# Reshaping a nanobody against Alteromonas arginine decarboxylase

The starting design is a 113-residue nanobody that sits across a strand, neighbouring loops and helices of its target, arginine decarboxylase from Alteromonas (possibly one domain of it).

Target sequence: MLVVPYHIEQFKNCILVTLRGDWDMATNIRYLGELSDCLKRRSGKPFHLIVDMRSWQDPKSDSNMRMKSTIRLDRRNQLSELWLEDENSDTGHIVENFFADVSFPLDRTQSLTEFFSLCETKAEPLVVEYIKSWVAQNS

Starting design: QVQLQESGGGLVQPGGSLRLSCAASGTISINSGMGWYRQAPGKERELVASITSYGHPYYAESVEGRFTISRDNVKNTLYLQMNSLKPEDTAMYYCRDRIFLSWGQGTQVTVSS

Modelled complex:
């Protein structure tokens, strides 16, 4: 069974990202490149980044972290970031290295009901309903 | 590293009230949400309430209407006002930073006649 490692889509002012599987550096490079292109196509329009990273493992190696630090995502118009994690998520290294000093809130949760409650603080009801359908398809 | 210290637990009769506090120190992000969790004997730790850095609260269905979460960003302190306490609220209560995912040591709440 083939596991798709990531998917990026947009709906209104939300960028919706699915991350899955045990990644390597090559997958990270492809993902960050595609995300960077997605952000550029927004042409400065504000956005929320909403990430479903259940069943996802990011490599902790020094070479992977150095690679990620050289890729600069344009977050100047980012309004917030929201992570849906699971009990096996191990993302502290990402927070410490890339999110300690950002100018927007980062919210993290393992609860679907809390996740949708947080989405309501970011998006209109139509968008929240789209996100609920998107999460259901990601399972 | 953020360090968290809970206080305010104790023994209370059904229908009573307690106010829990959680003092945060060390590395603190102004964009960090915080949450209260509880663990009853033999059960998994569960989210009770959370509050975002911008003040949006969330409550588990079992406590909504009875518990109120709040924070004081000047004092870096998180509160949980617990009213109309029930025996099933008996648990060790933990606060947690939602960015670095650090846990406190916990404070015991026991609701018993």
């Amino acid at each position: 069974m083939l596991v798709v490692p990531y998917h990026i889509e947009q709906f209104k002012n939300c960028i919706l990202v699915t991350l899955r599987g045990d990644w390597d550096m090559a997958t990270n490079i492809r993902y960050l490149g595609e995300l960077s292109d997605c952000l550029k196509r927004r042409s400065g329009k504000p956005f929320h980044l909403i990430v479903d990273m259940r069943s996802w493992q990011d490599p902790k190696s020094d070479s992977n972290m150095r690679m990620k630090s050289t890729i600069r995502l344009d977050r100047r118009n980012q309004l917030s970031e929201l992570w849906l994690e699971d009990e096996n998520s191990d993302t502290g290294h990402i927070v410490e290295n890339f999110f300690a000093d950002v100018s927007f809130p980062l919210d993290r949760t393992q609860s679907l009901t809390e996740f949708f409650s947080l989405c309501e603080t970011k998006a209109e009801p139509l968008v929240v309903e789209y996100i609920k359908s998107w999460v259901a398809q990601n399972s | 590293q953020v360090q968290l210290q809970e206080s305010g637990g104790g023994l209370v009769q059904p229908g009573g009230s307690l106010r829990l506090s959680c003092a945060a120190s060390g590395t603190i992000s102004i964009n960090s949400g915080m949450g209260w969790y509880r663990q009853a004997p033999g059960k998994e730790r569960e989210l009770v309430a959370s509050i975002t850095s911008y003040g949006h609260p969330y409550y588990a269905e079992s406590v909504e209407g009875r518990f109120t979460i709040s924070r004081d960003n000047v004092k870096n302190t998180l509160y949980l006002q617990m009213n109309s306490l029930k025996p099933e609220d008996t648990a060790m209560y933990y606060c947690r930073d939602r960015i670095f995912l650090s846990w406190g040591q916990g404070t015991q709440v026991t609701v018993s006649s």

Residues are numbered sequentially along each chain, without an antibody scheme. In the binder's CDR1 loop, N31 meets the target loop around V102. In CDR2, S50, Y54, H56 and Y58 face the target helix spanning T113 to K122. In CDR3, R98, I99, F100 and L101 reach target V95, L106, R108 and E114.

All structures and binding effects here are computed, and none has been tested experimentally.

## N31S and Y54G

Problem: What happens when N31S in CDR1 accompanies Y54G in CDR2?

Solution: Predicted binding is greatly reduced, and no reliable pose emerges. In the starting design, N31 hydrogen-bonds to the backbone of target V102 and rests on F104 and P105. Binder Y54 lies against target P105 and T121 and hydrogen-bonds to D107, T121 and K122. The smaller residues probably cannot supply these contacts, though their effects are not separated.

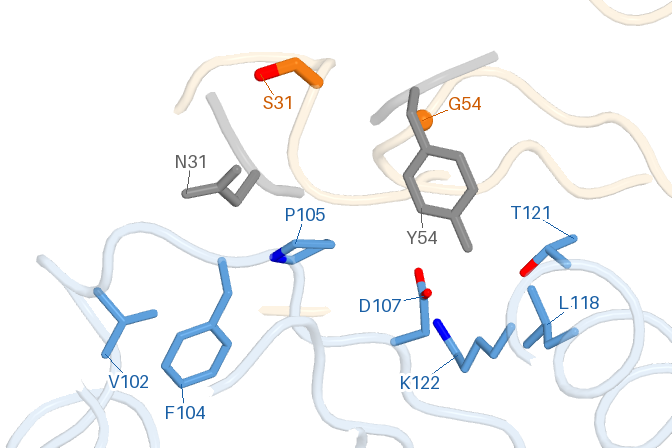
Y54G and N31S are laid onto the earlier pose, with old side chains gray, new ones orange and target residues, including V102, P105, D107 and T121, blue. Here and below, any dashes link polar atoms that lie close in one sampled model; a bond that most other predictions lack is treated as absent in the text.

## Y58F and L101Q

Problem: How does the design respond to Y58F in CDR2 with L101Q in CDR3?

Solution: The modelled interface improves, and both replacements are carried forward. F58 gives up the tyrosine's hydrogen bond to target T113, but keeps the packing against T113 and E114 and adds S117. Q101 leans on target R108, as leucine does, and gains hydrogen bonds to E85 and R108 in this model. Either change could account for the gain.

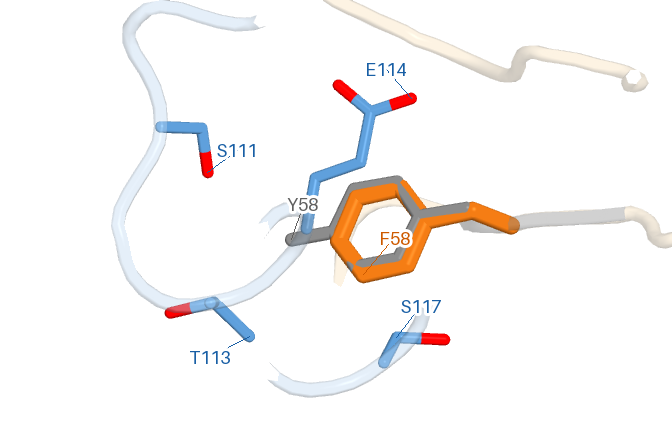
Y58F is shown beside target S111, T113, E114 and S117.

## S50T and F100Y

Problem: What follows from adding a methyl group with S50T and a hydroxyl with F100Y?

Solution: This mutant ranks higher and becomes the best design so far. T50 preserves serine's hydrogen bond to target E114 and now also packs against that residue. Binder Y100 covers target V95, as phenylalanine does. The added packing is a plausible reason, but neither replacement is tested alone.

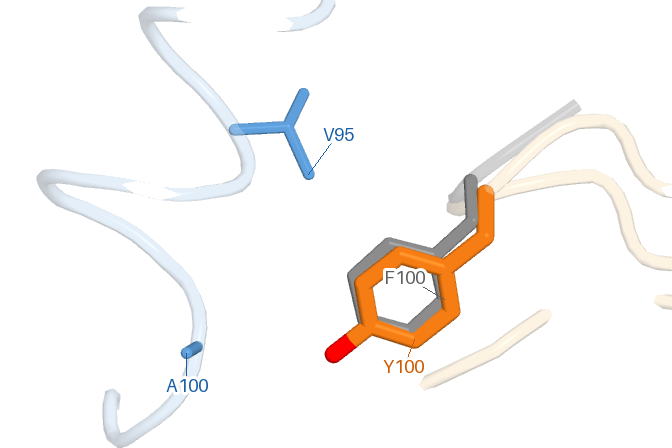
F100Y is shown near target V95 and A100.

## Y54N

Problem: How does Y54N, an amide in place of a CDR2 ring, fare?

Solution: The modelled interaction gets much weaker. N54 makes no lasting contact, whereas tyrosine reaches target P105, D107, T121 and K122. Asparagine can form hydrogen bonds, but it seems too short to do so here and offers no ring for packing. Y54 stays.

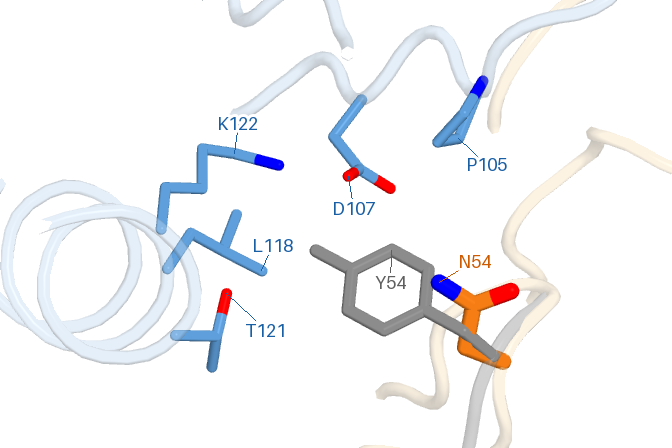
Y54N appears with target P105, D107, T121 and K122.

## F58W and R98K

Problem: What comes of pairing F58W in CDR2 with R98K in CDR3?

Solution: The mutant ranks far lower. W58 still touches target T113 and E114 but loses S117. K98 retains arginine's salt bridge to target E114 and hydrogen bond to the R108 backbone, and also bonds to R108 through its own backbone. Elsewhere, binder N31 loses its hold on target V102, F104 and P105, suggesting that even conservative replacements can together unsettle another loop.

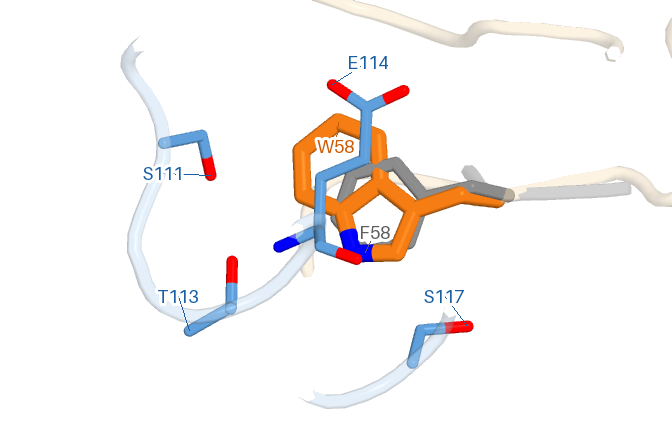
F58W appears with target T113, E114 and S117.

## F58I

Problem: What does F58I, from aromatic to branched aliphatic, do?

Solution: The modelled interface deteriorates sharply, leaving no dependable pose. The flat ring of F58 lies along target T113, E114 and S117. Isoleucine is also hydrophobic, so shape probably matters as well on this helix surface.

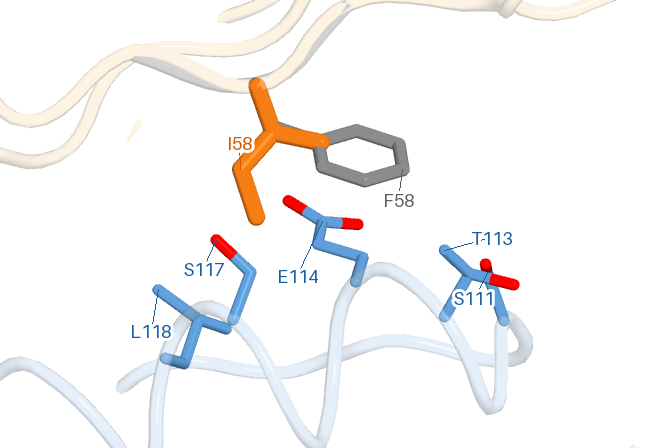
F58I is overlaid on the earlier pose near target T113, E114 and S117.

## I99L

Problem: Does moving a side-chain branch with I99L in CDR3 make a difference?

Solution: Predicted binding is improved, and L99 joins the best design so far. Leucine keeps isoleucine's packing against target L106 and its backbone hydrogen bond to target R108, while also reaching V95. Branching farther from the backbone apparently lets it cover more of this hydrophobic patch.

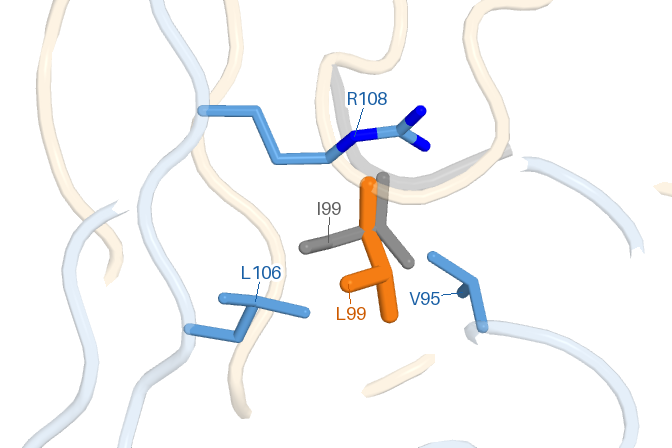
I99L is drawn with target V95, L106 and R108.

## F58D and L99I

Problem: Where does F58D, combined with the reversal L99I, leave the design?

Solution: It ranks far lower and cannot be placed reliably. Aspartate removes the ring that covers target T113, E114 and S117, and would bring a negative charge near E114. Isoleucine presumably forfeits the contact with target V95. Since earlier designs dock with I99, F58D is the likelier main cause.

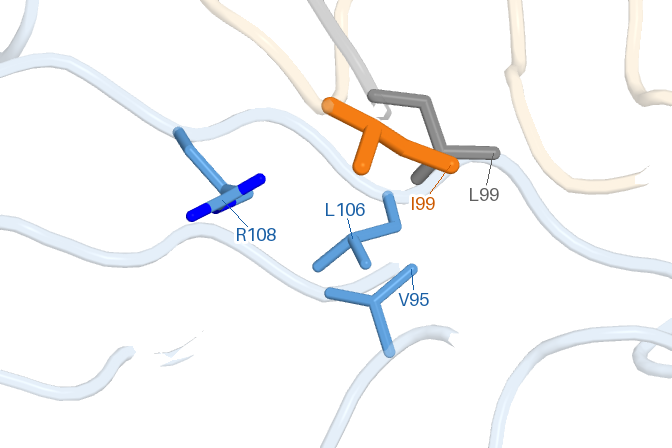
L99I is drawn with target V95, L106 and R108.

## F58N

Problem: What about F58N, which puts a neutral polar group in CDR2?

Solution: Predicted binding is greatly reduced, and the pose is uncertain. Asparagine carries no charge, so a large loss at this position does not require repulsion. The absence of ring packing against target T113, E114 and S117 is the simpler inference.

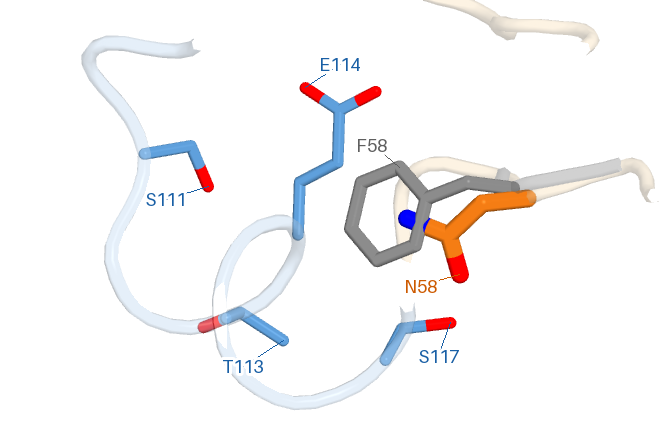
F58N is superimposed on the earlier pose beside target T113, E114 and S117.

## H56E and R98K

Problem: How do H56E in CDR2 and R98K in CDR3 perform together?

Solution: The modelled interaction gets weaker. E56 remains against target T121 but lacks histidine's hydrogen bond to S117. K98 maintains arginine's links to target E114 and the R108 backbone. The missing bond may explain the decline, although a cost from lysine cannot be excluded.

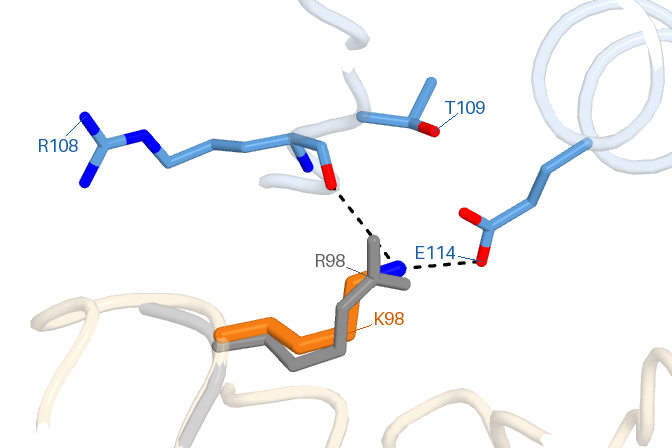
R98K is shown with target R108, T109 and E114.

## R98T

Problem: What is the effect of R98T, a short, uncharged replacement in CDR3?

Solution: The modelled interface deteriorates greatly. Threonine only grazes target R108, losing arginine's hydrogen bond to that backbone and its salt bridge to E114. The pose shifts, and binder Y54 loses its hydrogen bond to target K122. A long, positive side chain appears to help position the whole nanobody.

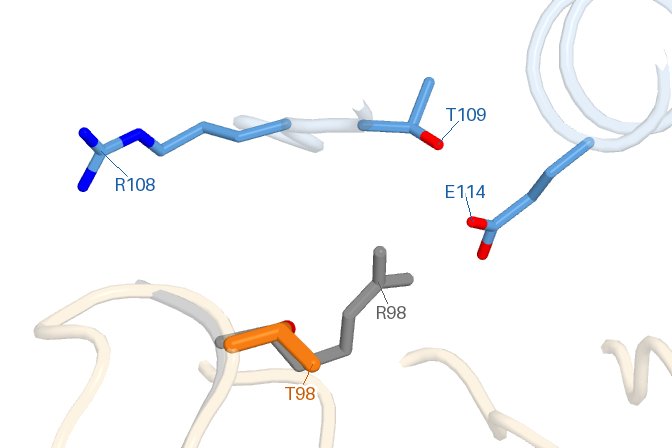
R98T is shown with target R108, T109 and E114.

## T50Y

Problem: What happens when T50Y brings an aromatic ring into CDR2?

Solution: The mutant ranks far lower. T50 hydrogen-bonds to and packs against target E114, whereas Y50, in a different pose, touches target V4 and H7 and hydrogen-bonds to H7. Tyrosine may be too bulky for the original arrangement, and new contacts elsewhere need not mean progress.

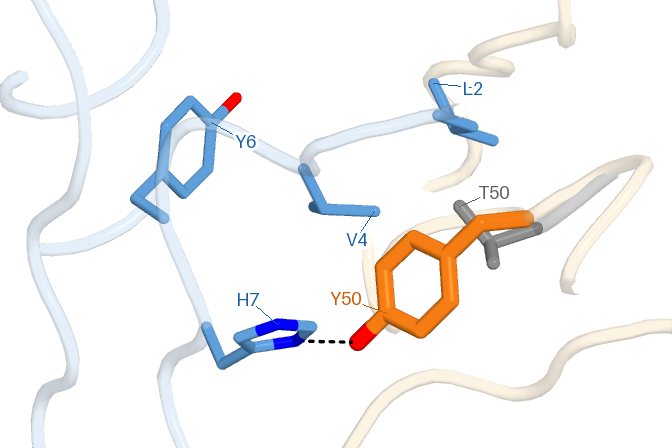
T50Y appears near target L2, V4, Y6 and H7, with the old binder laid onto the new pose.

## Y100F and Q101G

Problem: How does CDR3 respond to Y100F with Q101G?

Solution: Predicted binding is essentially unchanged, so the best design so far stands. Binder F100 keeps the contact with target V95 and adds target E96 and A100, while binder N31 gains a hydrogen bond to the target's F104 backbone. G101 has no stable contact. The glutamine it replaces by now only packs against target R108, without its earlier hydrogen bonds. The gains and the loss may cancel.

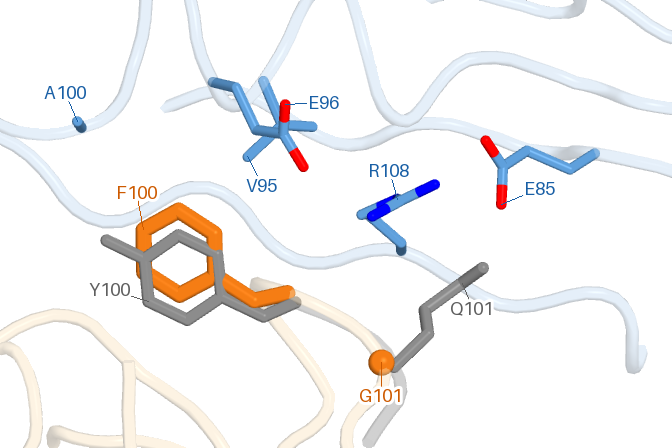
Y100F and Q101G are drawn among target E85, V95, E96, A100 and R108.

## H56N

Problem: What results from H56N, one polar CDR2 residue for another?

Solution: Predicted binding is reduced. N56 still meets target T121, but the hydrogen bond to S117 disappears, and binder Y54 stops packing against T121. Histidine's ring may both place a hydrogen-bonding atom well and support the nearby tyrosine.

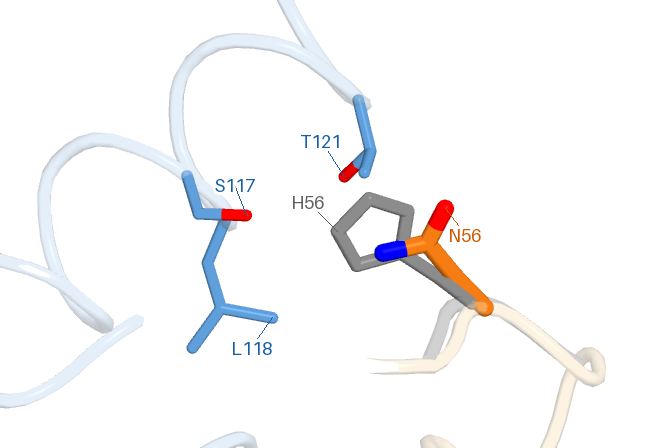
H56N is shown beside target S117, L118 and T121.

## Y54P and F58N

Problem: How does a mutant with Y54P and F58N in CDR2 compare?

Solution: Its modelled interaction is much weaker, with no trustworthy pose. It lacks both the tyrosine that spans target P105, D107, T121 and K122 and the phenylalanine lying along T113, E114 and S117. F58N alone already causes a large loss, so proline's share is unknown.

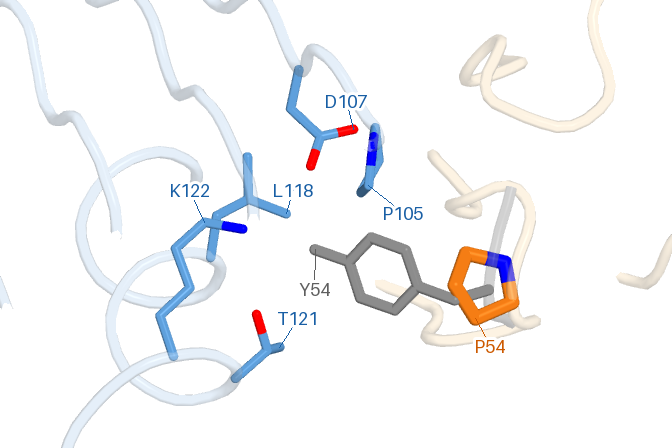
Y54P is overlaid on the earlier pose near target P105, D107, T121 and K122.

## T50R and R98Y

Problem: What if T50R and R98Y move an arginine from CDR3 to CDR2?

Solution: The design ranks far lower and finds no convincing placement. T50 and R98 both engage target E114, and R98 also bonds to the target's R108 backbone. R50 could in principle pair with the glutamate but may be too large for its position, while Y98 cannot form the salt bridge.

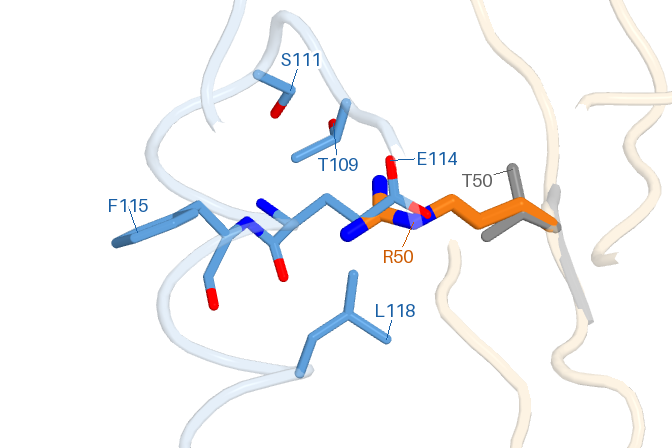
T50R is laid onto the earlier pose beside target T109, E114, F115 and L118.

## Y54H and R98M

Problem: What do Y54H in CDR2 and R98M in CDR3 yield?

Solution: Predicted binding is sharply reduced, and the pose is unresolved. Histidine is aromatic but may fall short of tyrosine's hydrogen bonds to target D107, T121 and K122. Methionine is long but cannot reproduce arginine's polar links to target E114 and R108. Either could drive the loss.

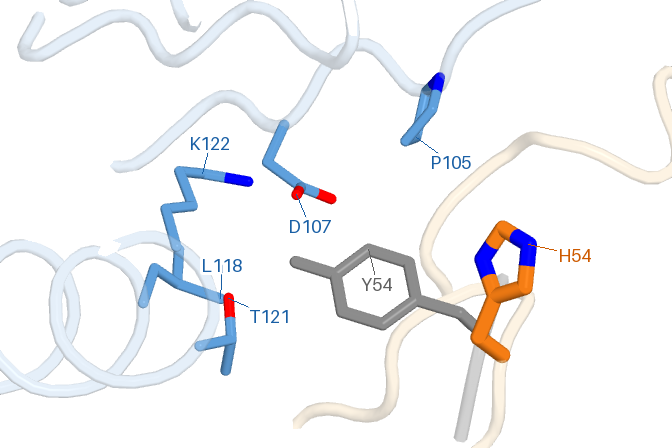
Y54H is superimposed on the earlier pose with target P105, D107, T121 and K122.

## T50I and T52N

Problem: How does replacing two CDR2 threonines, with T50I and T52N, turn out?

Solution: The modelled interface deteriorates severely, without a reliable pose. Isoleucine lacks the hydroxyl with which T50 can bond to target E114. Binder T52 only brushes target D107 and L118, so its contacts say little about what asparagine contributes.

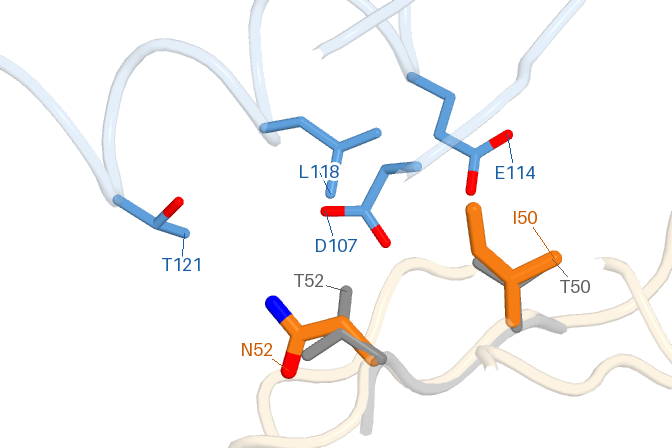
T50I and T52N are overlaid on the earlier pose near target D107, E114, L118 and T121.

## The design with S50T, Y58F, I99L, F100Y and L101Q

The best design overall carries these five replacements. It ranks far higher than the start, and its interface is predicted with confidence.

Final design: QVQLQESGGGLVQPGGSLRLSCAASGTISINSGMGWYRQAPGKERELVATITSYGHPFYAESVEGRFTISRDNVKNTLYLQMNSLKPEDTAMYYCRDRLYQSWGQGTQVTVSS

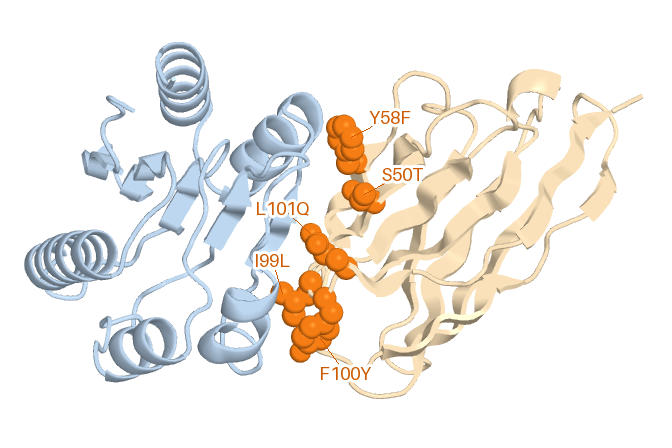
The whole final complex shows the target in pale blue, the binder in pale orange and side chains that differ from the start as orange spheres.

What does this target want from a binder? The predictions favor a small hydroxyl-bearing residue at binder position 50 and arginine at 98, both engaging target E114. Along the same helix, they favor tyrosine at binder position 54 for packing and hydrogen bonds, histidine at 56 to reach target S117, and a six-membered aromatic ring at 58, with phenylalanine in the best design.

Leucine is preferred to isoleucine at binder position 99, over target V95 and L106. Binder N31 holds the target loop around V102, though it is never changed alone, and binder positions 100 and 101 look more flexible, at least while 100 stays aromatic.

The predictions argue against shortening binder residue 54, putting a non-aromatic residue at 58, removing the positive charge at 98 or crowding position 50.